The target was a DUF4329 domain-containing protein from Gammaproteobacteria.

Target sequence: MRHGRTFSNSLKFKTQHDAAFYALRINSTSISENREHGGLIYRNSDGSYSFTGPTAGDKRSVDPRNAPAPNGANVTAYYHTHGAYNLKYNDEDFSTNGDIPYAKRNKMNGYLATPMGKIKYYDYTNDVIKVLQQ

Starting minibinder sequence: SPDVEIDVNPRELMGEPGFLIQLLYFILDQTPDDDEIRAMARRLLRAAQGGTLDEASLRLLERLLEKVKDYAERVAAAGIPGRLQIEVRIHHN

Predicted complex (target, then binder):
Amino acid sequence: MRHGRTFSNSLKFKTQHDAAFYALRINSTSISENREHGGLIYRNSDGSYSFTGPTAGDKRSVDPRNAPAPNGANVTAYYHTHGAYNLKYNDEDFSTNGDIPYAKRNKMNGYLATPMGKIKYYDYTNDVIKVLQQ
Amino acid sequence: SPDVEIDVNPRELMGEPGFLIQLLYFILDQTPDDDEIRAMARRLLRAAQGGTLDEASLRLLERLLEKVKDYAERVAAAGIPGRLQIEVRIHHN
């Protein structure tokens, strides 16, 4: 049986990092609302990557799955923002009691846009955080 | 191979305003120096956000995508450092 080509409109990025960068960057107007935004990143059958969303959350959380990937898609990562609102907490990092467990539980890498404009990456397999963009 | 592929059917995009908005923001990000493309993208963006997409919007979207395709080819040919190589595939019913 031929793989059923159900056409889906898509932006297809060569790498997972590129999909995340543009998901976080091109939605900056909606991200500035001092509440979290996020979505999913999935791998297409041709090896490219696409992103969903963003979906809006609140000052302290977002559920990226409120911007669902196409049915059956291979979701490999999520992305989200931390607003600048709560400087008392370390909004520059993945939260250890929220973001990290979410990534591990769902077997997804994580991308975070911080209030200072950095993009950070969490590799859930190796439990490593990297700064991808200062 | 390209850094990004825009792979769309304009008529189907009319029924996916969330994705259309995502695409229009991407186009605006990638076309800082083309005022015509940007004006068309902003007009469509307002219509998508306002829920007023219609057949005239569809024709504008088709024109926009062809202009973005031509623009992407010019950027690739010029070899501008730091610019993404974009391929545009436009499907029709």
């Amino acid at each position: 049986m031929r793989h059923g080509r159900t056409f889906s409109n898509s932006l297809k990025f060569k790498t997972q990092h590129d999909a995340a960068f543009y998901a976080l960057r091109i939605n900056s107007t909606s991200i500035s609302e001092n509440r979290e935004h996020g979505g999913l990143i999935y791998r297409n059958s041709d090896g490219s990557y696409s992103f969903t969303g963003p979906t809006a959350g609140d000052k302290r959380s977002v559920d990226p799955r409120n911007a669902p990937a196409p049915n059956g898609a291979n979701v490999t990562a999520y992305y989200h923002t931390h607003g600048a609102y709560n400087l008392k907490y370390n909004d520059e990092d993945f939260s250890t009691n929220g973001d990290i467990p979410y990534a591990k539980r769902n077997k997804m890498n994580g991308y975070l846009a911080t209030p200072m404009g950095k993009i950070k990456y969490y590799d859930y397999t190796n439990d490593v955080i990297k700064v991808l963009q200062q | 191979s390209p850094d990004v592929e825009i792979d769309v059917n304009p008529r189907e995009l009319m029924g996916e305003p969330g994705f259309l908005i995502q695409l229009l923001y991407f186009i605006l990000d990638q076309t800082p120096d083309d005022d015509e493309i940007r004006a068309m993208a902003r007009r469509l963006l307002r219509a998508a956000q306002g829920g007023t997409l219609d057949e005239a919007s569809l024709r504008l979207l088709e024109r926009l995508l062809e202009k973005v395709k031509d623009y992407a080819e010019r950027v690739a040919a010029a070899g501008i450092p730091g610019r993404l190589q974009i391929e545009v595939r436009i499907h029709h019913n």

Every structure and effect reported here was computed by prediction, not measured.

## Mutant 1: E to K at position 16

The first replacement reversed the charge of binder E16, a loop residue that hydrogen-bonded to target N9. Predicted affinity was lower than that of the starting design, which remained the reference. K16 only grazed target N9, and several contacts shifted elsewhere. Loss of the hydrogen bond was the likely cause, since lysine cannot accept one as glutamate can.

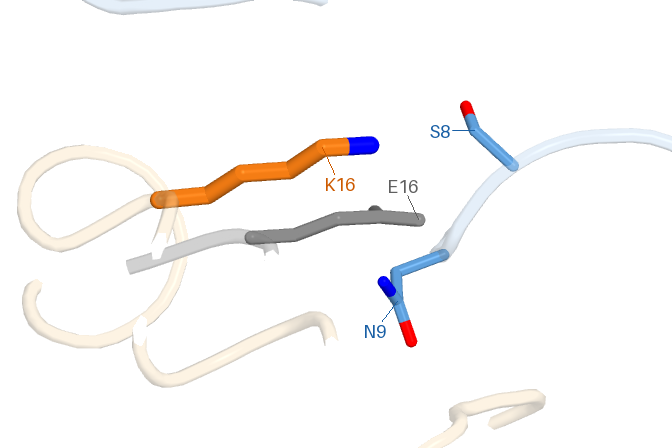
E (gray) to K (orange) at position 16, with target S8 and N9 in blue. Throughout, dashed lines are the polar contacts of just the one model drawn; the text goes by what most predictions agree on, which may be fewer bonds.

## Mutant 2: L to R at position 13

Binder L13, in the first helix, lay against target N9 and was replaced with arginine. The mutant had much lower predicted affinity and was discarded. It could not be placed reliably on the target, which suggested that a long, charged side chain fitted poorly where leucine had packed.

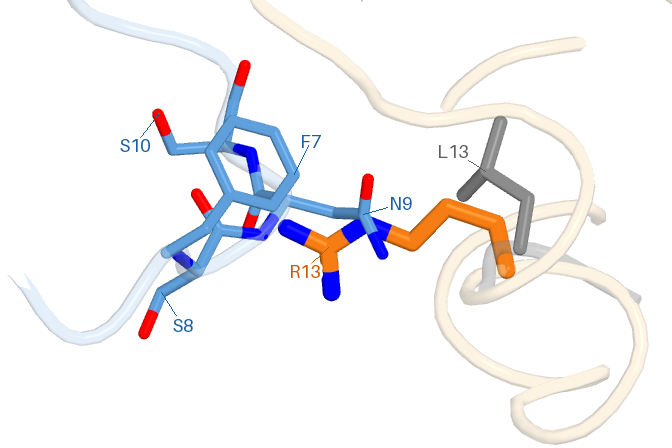
L to R at position 13, superimposed on the reference pose, with target F7, S8, N9 and S10.

## Mutant 3: V to W at position 4

Tryptophan replaced V4, which sat in the binder's first strand and contacted target L11 and F13. Predicted affinity fell far below that of the reference, and no dependable binding arrangement emerged. Although both residues are hydrophobic, the indole ring was probably too large for the space that valine filled.

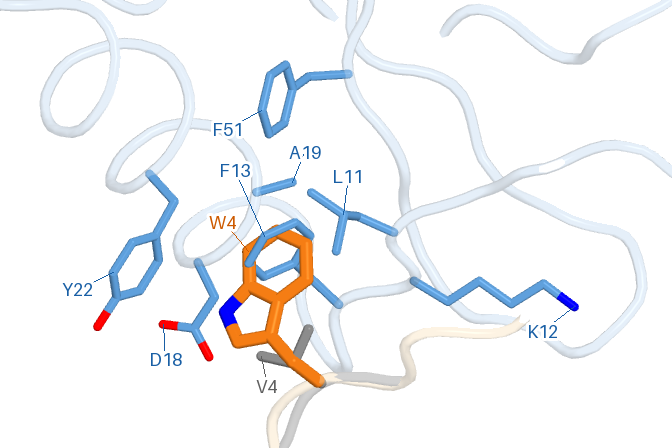
V to W at position 4, overlaid on the reference pose, with target residues including L11, F13 and Y22.

## Mutant 4: I to W at position 6

In the same strand, binder I6 made only marginal contact with target S10 and L11 before its replacement with tryptophan. The result was a far lower predicted affinity. The binder's placement became uncertain, possibly because the bulky ring disturbed the backbone pairing of neighbouring E5 and D7 with the target strand.

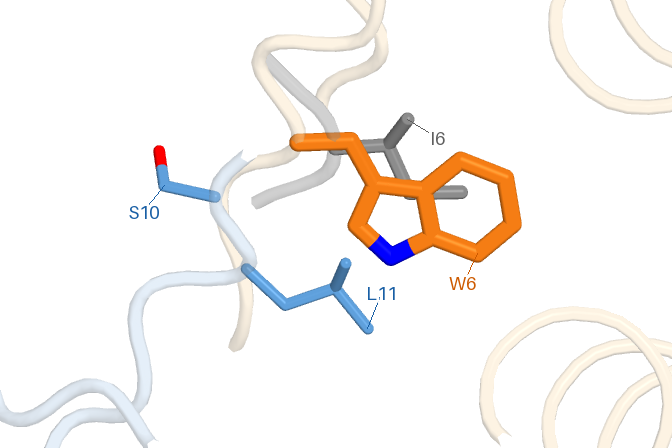
I to W at position 6, beside target S10 and L11.

## Mutant 5: Y to F at position 25

This replacement removed the hydroxyl from Y25, which rested against target I26 from the binder's second helix. Predicted affinity was higher, and the mutant became the reference. F25 only brushed target I26, so added packing did not explain the gain. The hydroxyl may have lacked a polar partner to compensate for its partial removal from water.

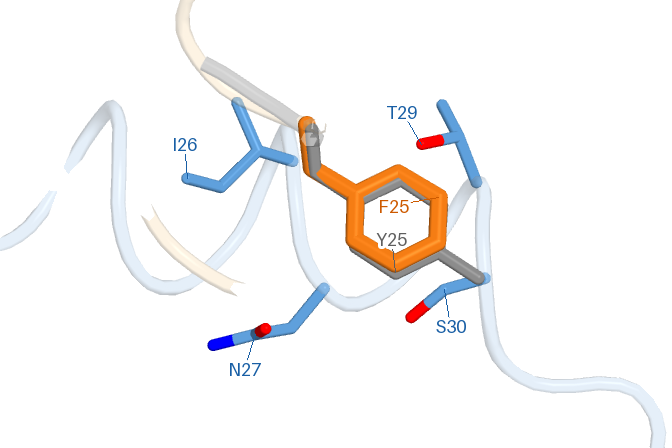
Y to F at position 25, with target I26, N27, T29 and S30.

## Mutant 6: Q to H at position 85

Binder Q85, in the second strand, had no persistent contact with the target and was changed to histidine. Predicted affinity was essentially unchanged, and the replacement was not kept. H85 also stayed clear of the target, which probably accounted for the lack of effect.

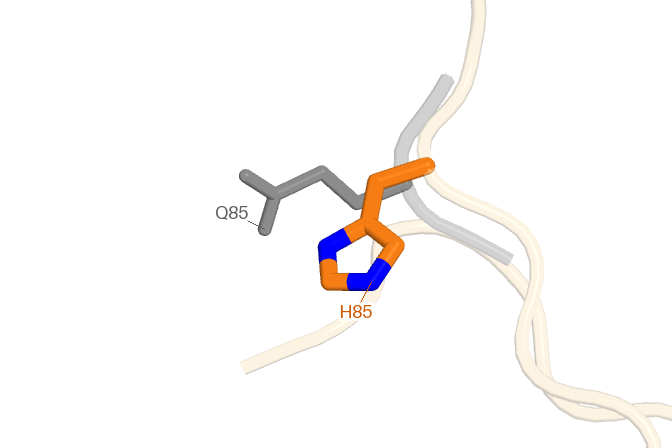
Q to H at position 85, with no target residue near enough to be shown.

## Mutant 7: E to G at position 16

Glycine took the place of binder E16, the loop's hydrogen-bond partner for target N9. This mutant had lower predicted affinity than the reference. G16 made no lasting target contact, although binder I6 now reached target L11. As with lysine, the missing hydrogen bond was a plausible cause, and glycine may also have loosened the loop.

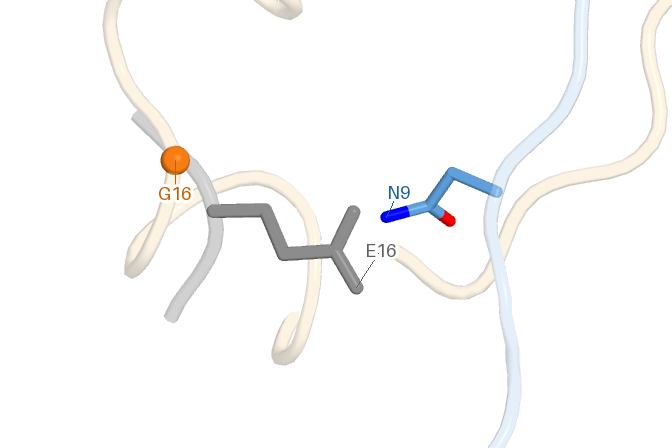
E to G at position 16, near target N9.

## Mutant 8: D to E at position 3

Binder D3, in the loop before the first strand, shared a backbone hydrogen bond with target K14. Lengthening it to glutamate lowered predicted affinity, so aspartate was retained. E3 preserved both the charge and the backbone bond, and the contacts offered no explanation for the decline.

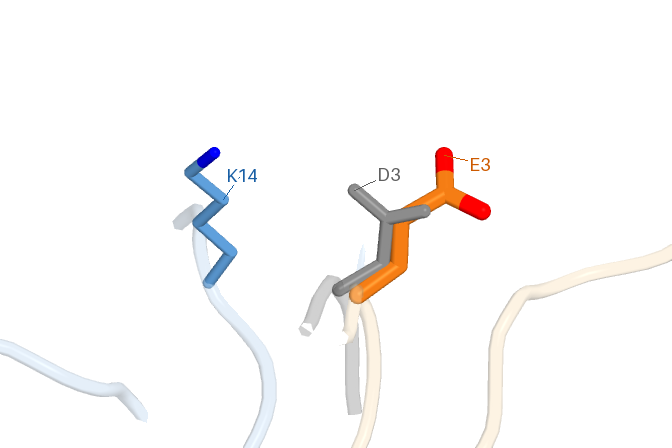
D to E at position 3, next to target K14.

## Mutant 9: E to R at position 16

Binder E16, with its hydrogen bond to target N9, was next exchanged for arginine. Predicted affinity dropped steeply. R16 scarcely reached target N9, while binder I6 gained a contact with target L11. Lysine, glycine and arginine had all removed the same bond, which pointed to a shared cause, but the contacts did not show why arginine cost the most.

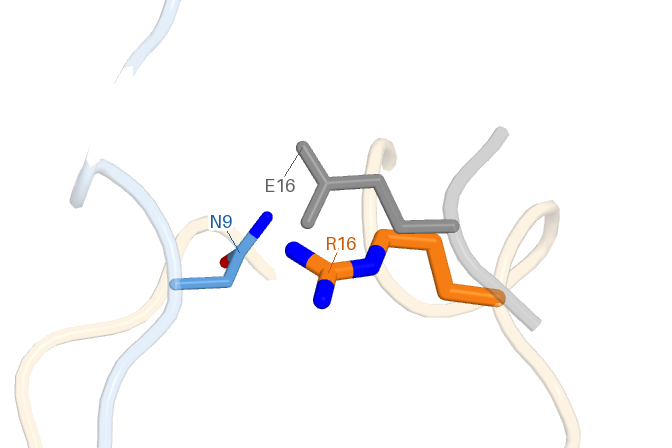
E to R at position 16, shown with target N9.

## Mutant 10: D to W at position 3

Tryptophan was substituted for binder D3, whose backbone bonded to that of target K14. Predicted affinity stayed about level, and the reference was retained. W3 lost the backbone bond but lay against target K12, K14 and S48. The binder's first strand gained packing on target L11 and K12, whereas binder F19, F26 and L84 lost contacts with target L11, F13 and Y22, respectively. These gains and losses may have cancelled.

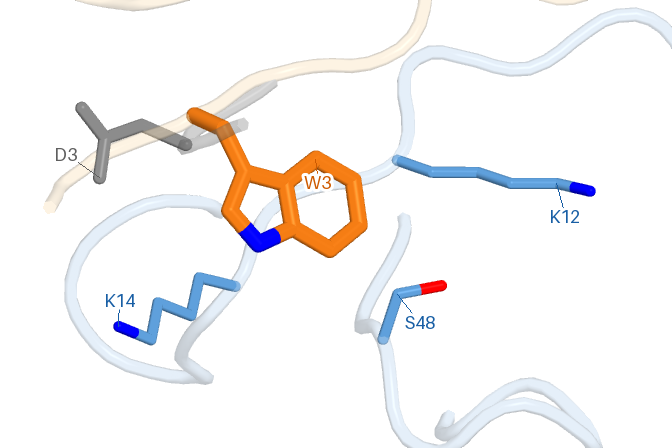
D to W at position 3, with target K12, K14 and S48.

## Mutant 11: Q to N at position 30

Binder Q30, a second-helix residue in glancing contact with target Y22, was shortened to asparagine. With a higher predicted affinity, this mutant became the reference, now carrying F25 and N30.

N30 itself had no stable target contact. Elsewhere, binder D3 traded its backbone bond to target K14 for a salt bridge, and binder E5 packed against target K12. Target L11 gained binder I6 as a partner but lost F19 and F26. The benefit therefore seemed indirect, perhaps arising from a small resettling of the interface.

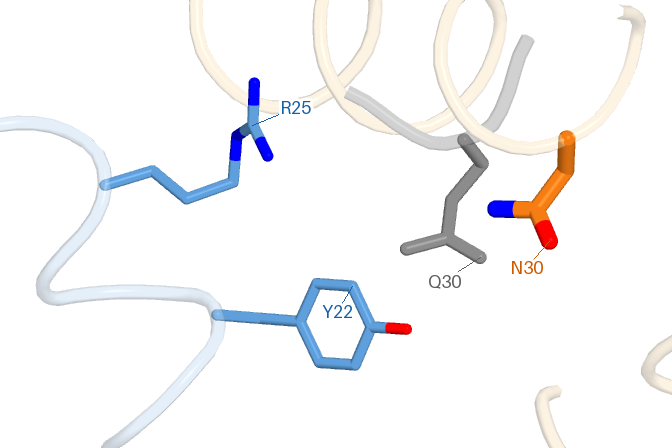
Q to N at position 30, near target Y22 and R25.

## Mutant 12: V to D at position 8

Aspartate replaced binder V8, a first-strand residue packed against target N9. Predicted affinity was far lower than for the new reference, and the complex could not be modelled with confidence. Aspartate favors strands less than valine does, and its charge is costly to bury, so either property could have upset the pairing with the target.

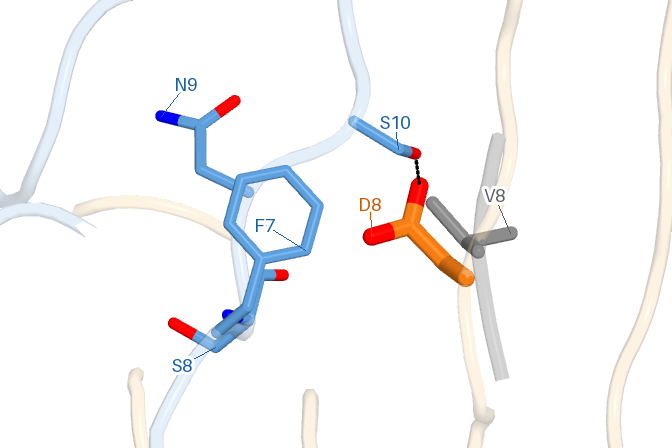
V to D at position 8, with target F7, S8, N9 and S10.

## Mutant 13: F to Y at position 25

Binder F25, which by now leaned on target R25, was returned to tyrosine. The reversal gave lower predicted affinity, and phenylalanine stayed. Y25 kept the contact with target R25 but formed no hydrogen bond to the target, and binder Q22 lost its packing against target I26. This was again consistent with a cost for an unpartnered hydroxyl.

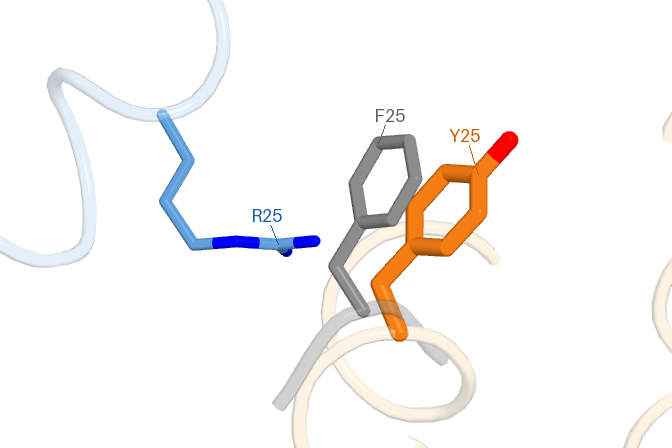
F to Y at position 25, beside target R25.

## Mutant 14: L to F at position 84

Binder L84, a loop residue that only skimmed target Y22 in the reference, was enlarged to phenylalanine. A large fall in predicted affinity followed, and leucine was kept. Yet F84 packed against target Y22, binder L23 and F26 gained contacts with target L11, and binder D3 recovered its backbone bond to target K14. These added contacts did not explain the loss, and would have been a misleading guide on their own.

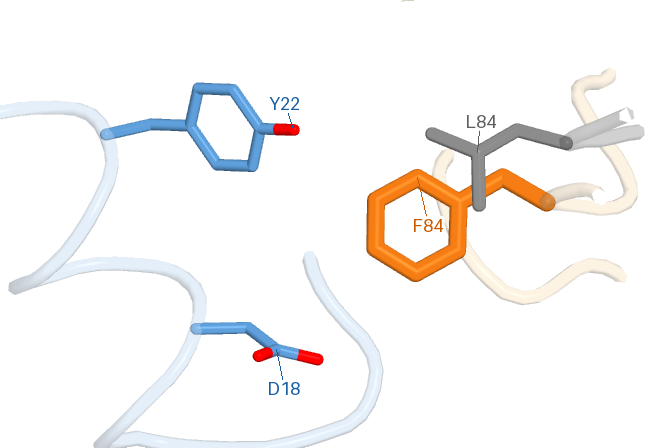
L to F at position 84, with target D18 and Y22.

## Mutant 15: Q to A at position 22

Alanine replaced Q22 in the binder's second helix. The glutamine had hydrogen-bonded to the backbone of target Y22 and A23 and packed against target I26 and F51. Predicted affinity rose, and A22 joined F25 and N30 in the reference.

A22 retained only the contact with target F51, and binder D7 lost its packing on target F7 and its salt bridge to target K12. However, binder F19, I21 and L23 gained contacts with target G53, I26 and L11, respectively. The small, helix-favoring alanine probably let the helix settle against this largely nonpolar surface, outweighing the lost polar bonds.

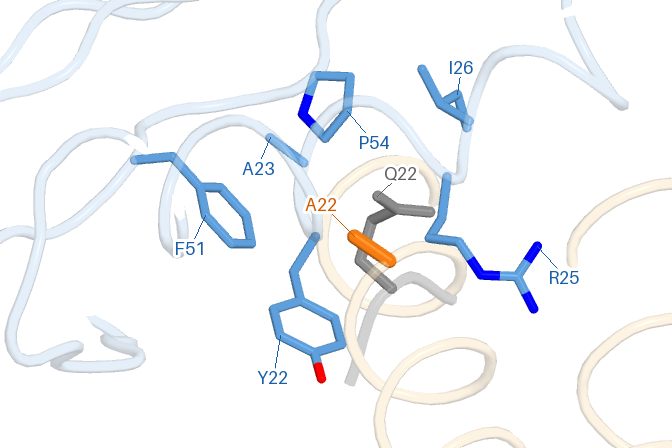
Q to A at position 22, with target residues including Y22, A23, I26 and F51.

## Mutant 16: F to Y at position 25

With A22 in place, binder F25, still resting on target R25, was again replaced with tyrosine. Little changed in predicted affinity, and the reference stood. Y25 kept that packing and hydrogen-bonded to target S28 and T29. These partners may have offset the cost of the hydroxyl, suggesting that its effect depended on how the helix sat.

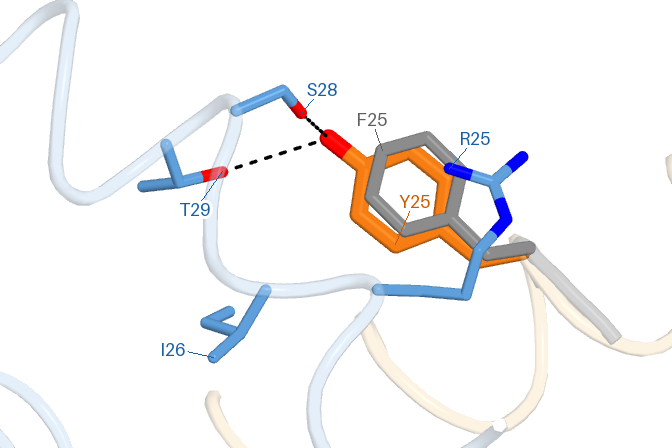
F to Y at position 25, with target R25, I26, S28 and T29.

## Final design and target preferences

The best design combined Q to A at position 22, Y to F at position 25 and Q to N at position 30. Its predicted affinity was far higher than that of the starting design, and its interface was modelled with confidence.

Final sequence: SPDVEIDVNPRELMGEPGFLIALLFFILDNTPDDDEIRAMARRLLRAAQGGTLDEASLRLLERLLEKVKDYAERVAAAGIPGRLQIEVRIHHN

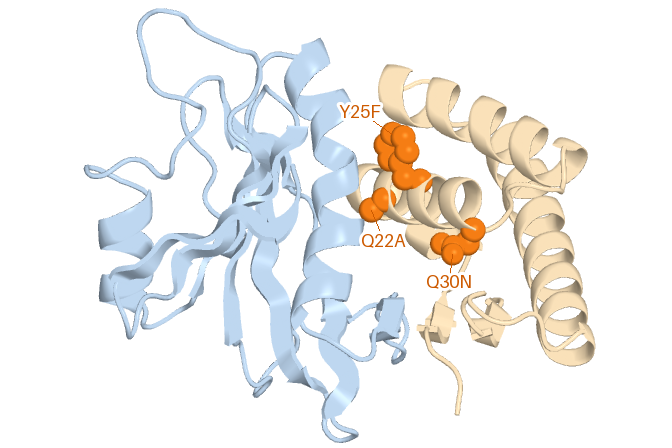
The final complex, with the target in pale blue, the binder in pale orange and the side chains changed from the start as orange spheres.

The predictions favored a binder strand paired with the target's strand, through backbone bonds from binder E5 and D7 to target K12 and S10. Around this pairing they favored moderately sized aliphatic side chains: binder V4 against target F13, I6 against target L11, and V8 and L13 against target N9. Binder N9 and H91 covered target F7, and binder D3 formed a salt bridge with target K14. Glutamate was preferred to every alternative tried at binder position 16, although its hydrogen bond was not among the final contacts.

The binder's second helix carried the other main part of the interface. There the predictions favored a small residue at position 22, facing target F51, and asparagine over glutamine at position 30. Phenylalanine suited position 25, where tyrosine matched it only when the hydroxyl had partners. Binder F19, I21, L23 and F26 supplied nonpolar packing across target L11, F13, Y22, I26 and F51, and binder D29 paired with target R25, though none of these positions was varied.

The changes to avoid, according to the predictions, were tryptophan at binder position 4 or 6, aspartate at 8, arginine at 13, loss of glutamate at 16, glutamate at 3 and phenylalanine at 84. Every retained replacement made a side chain smaller, and all lay in the second helix.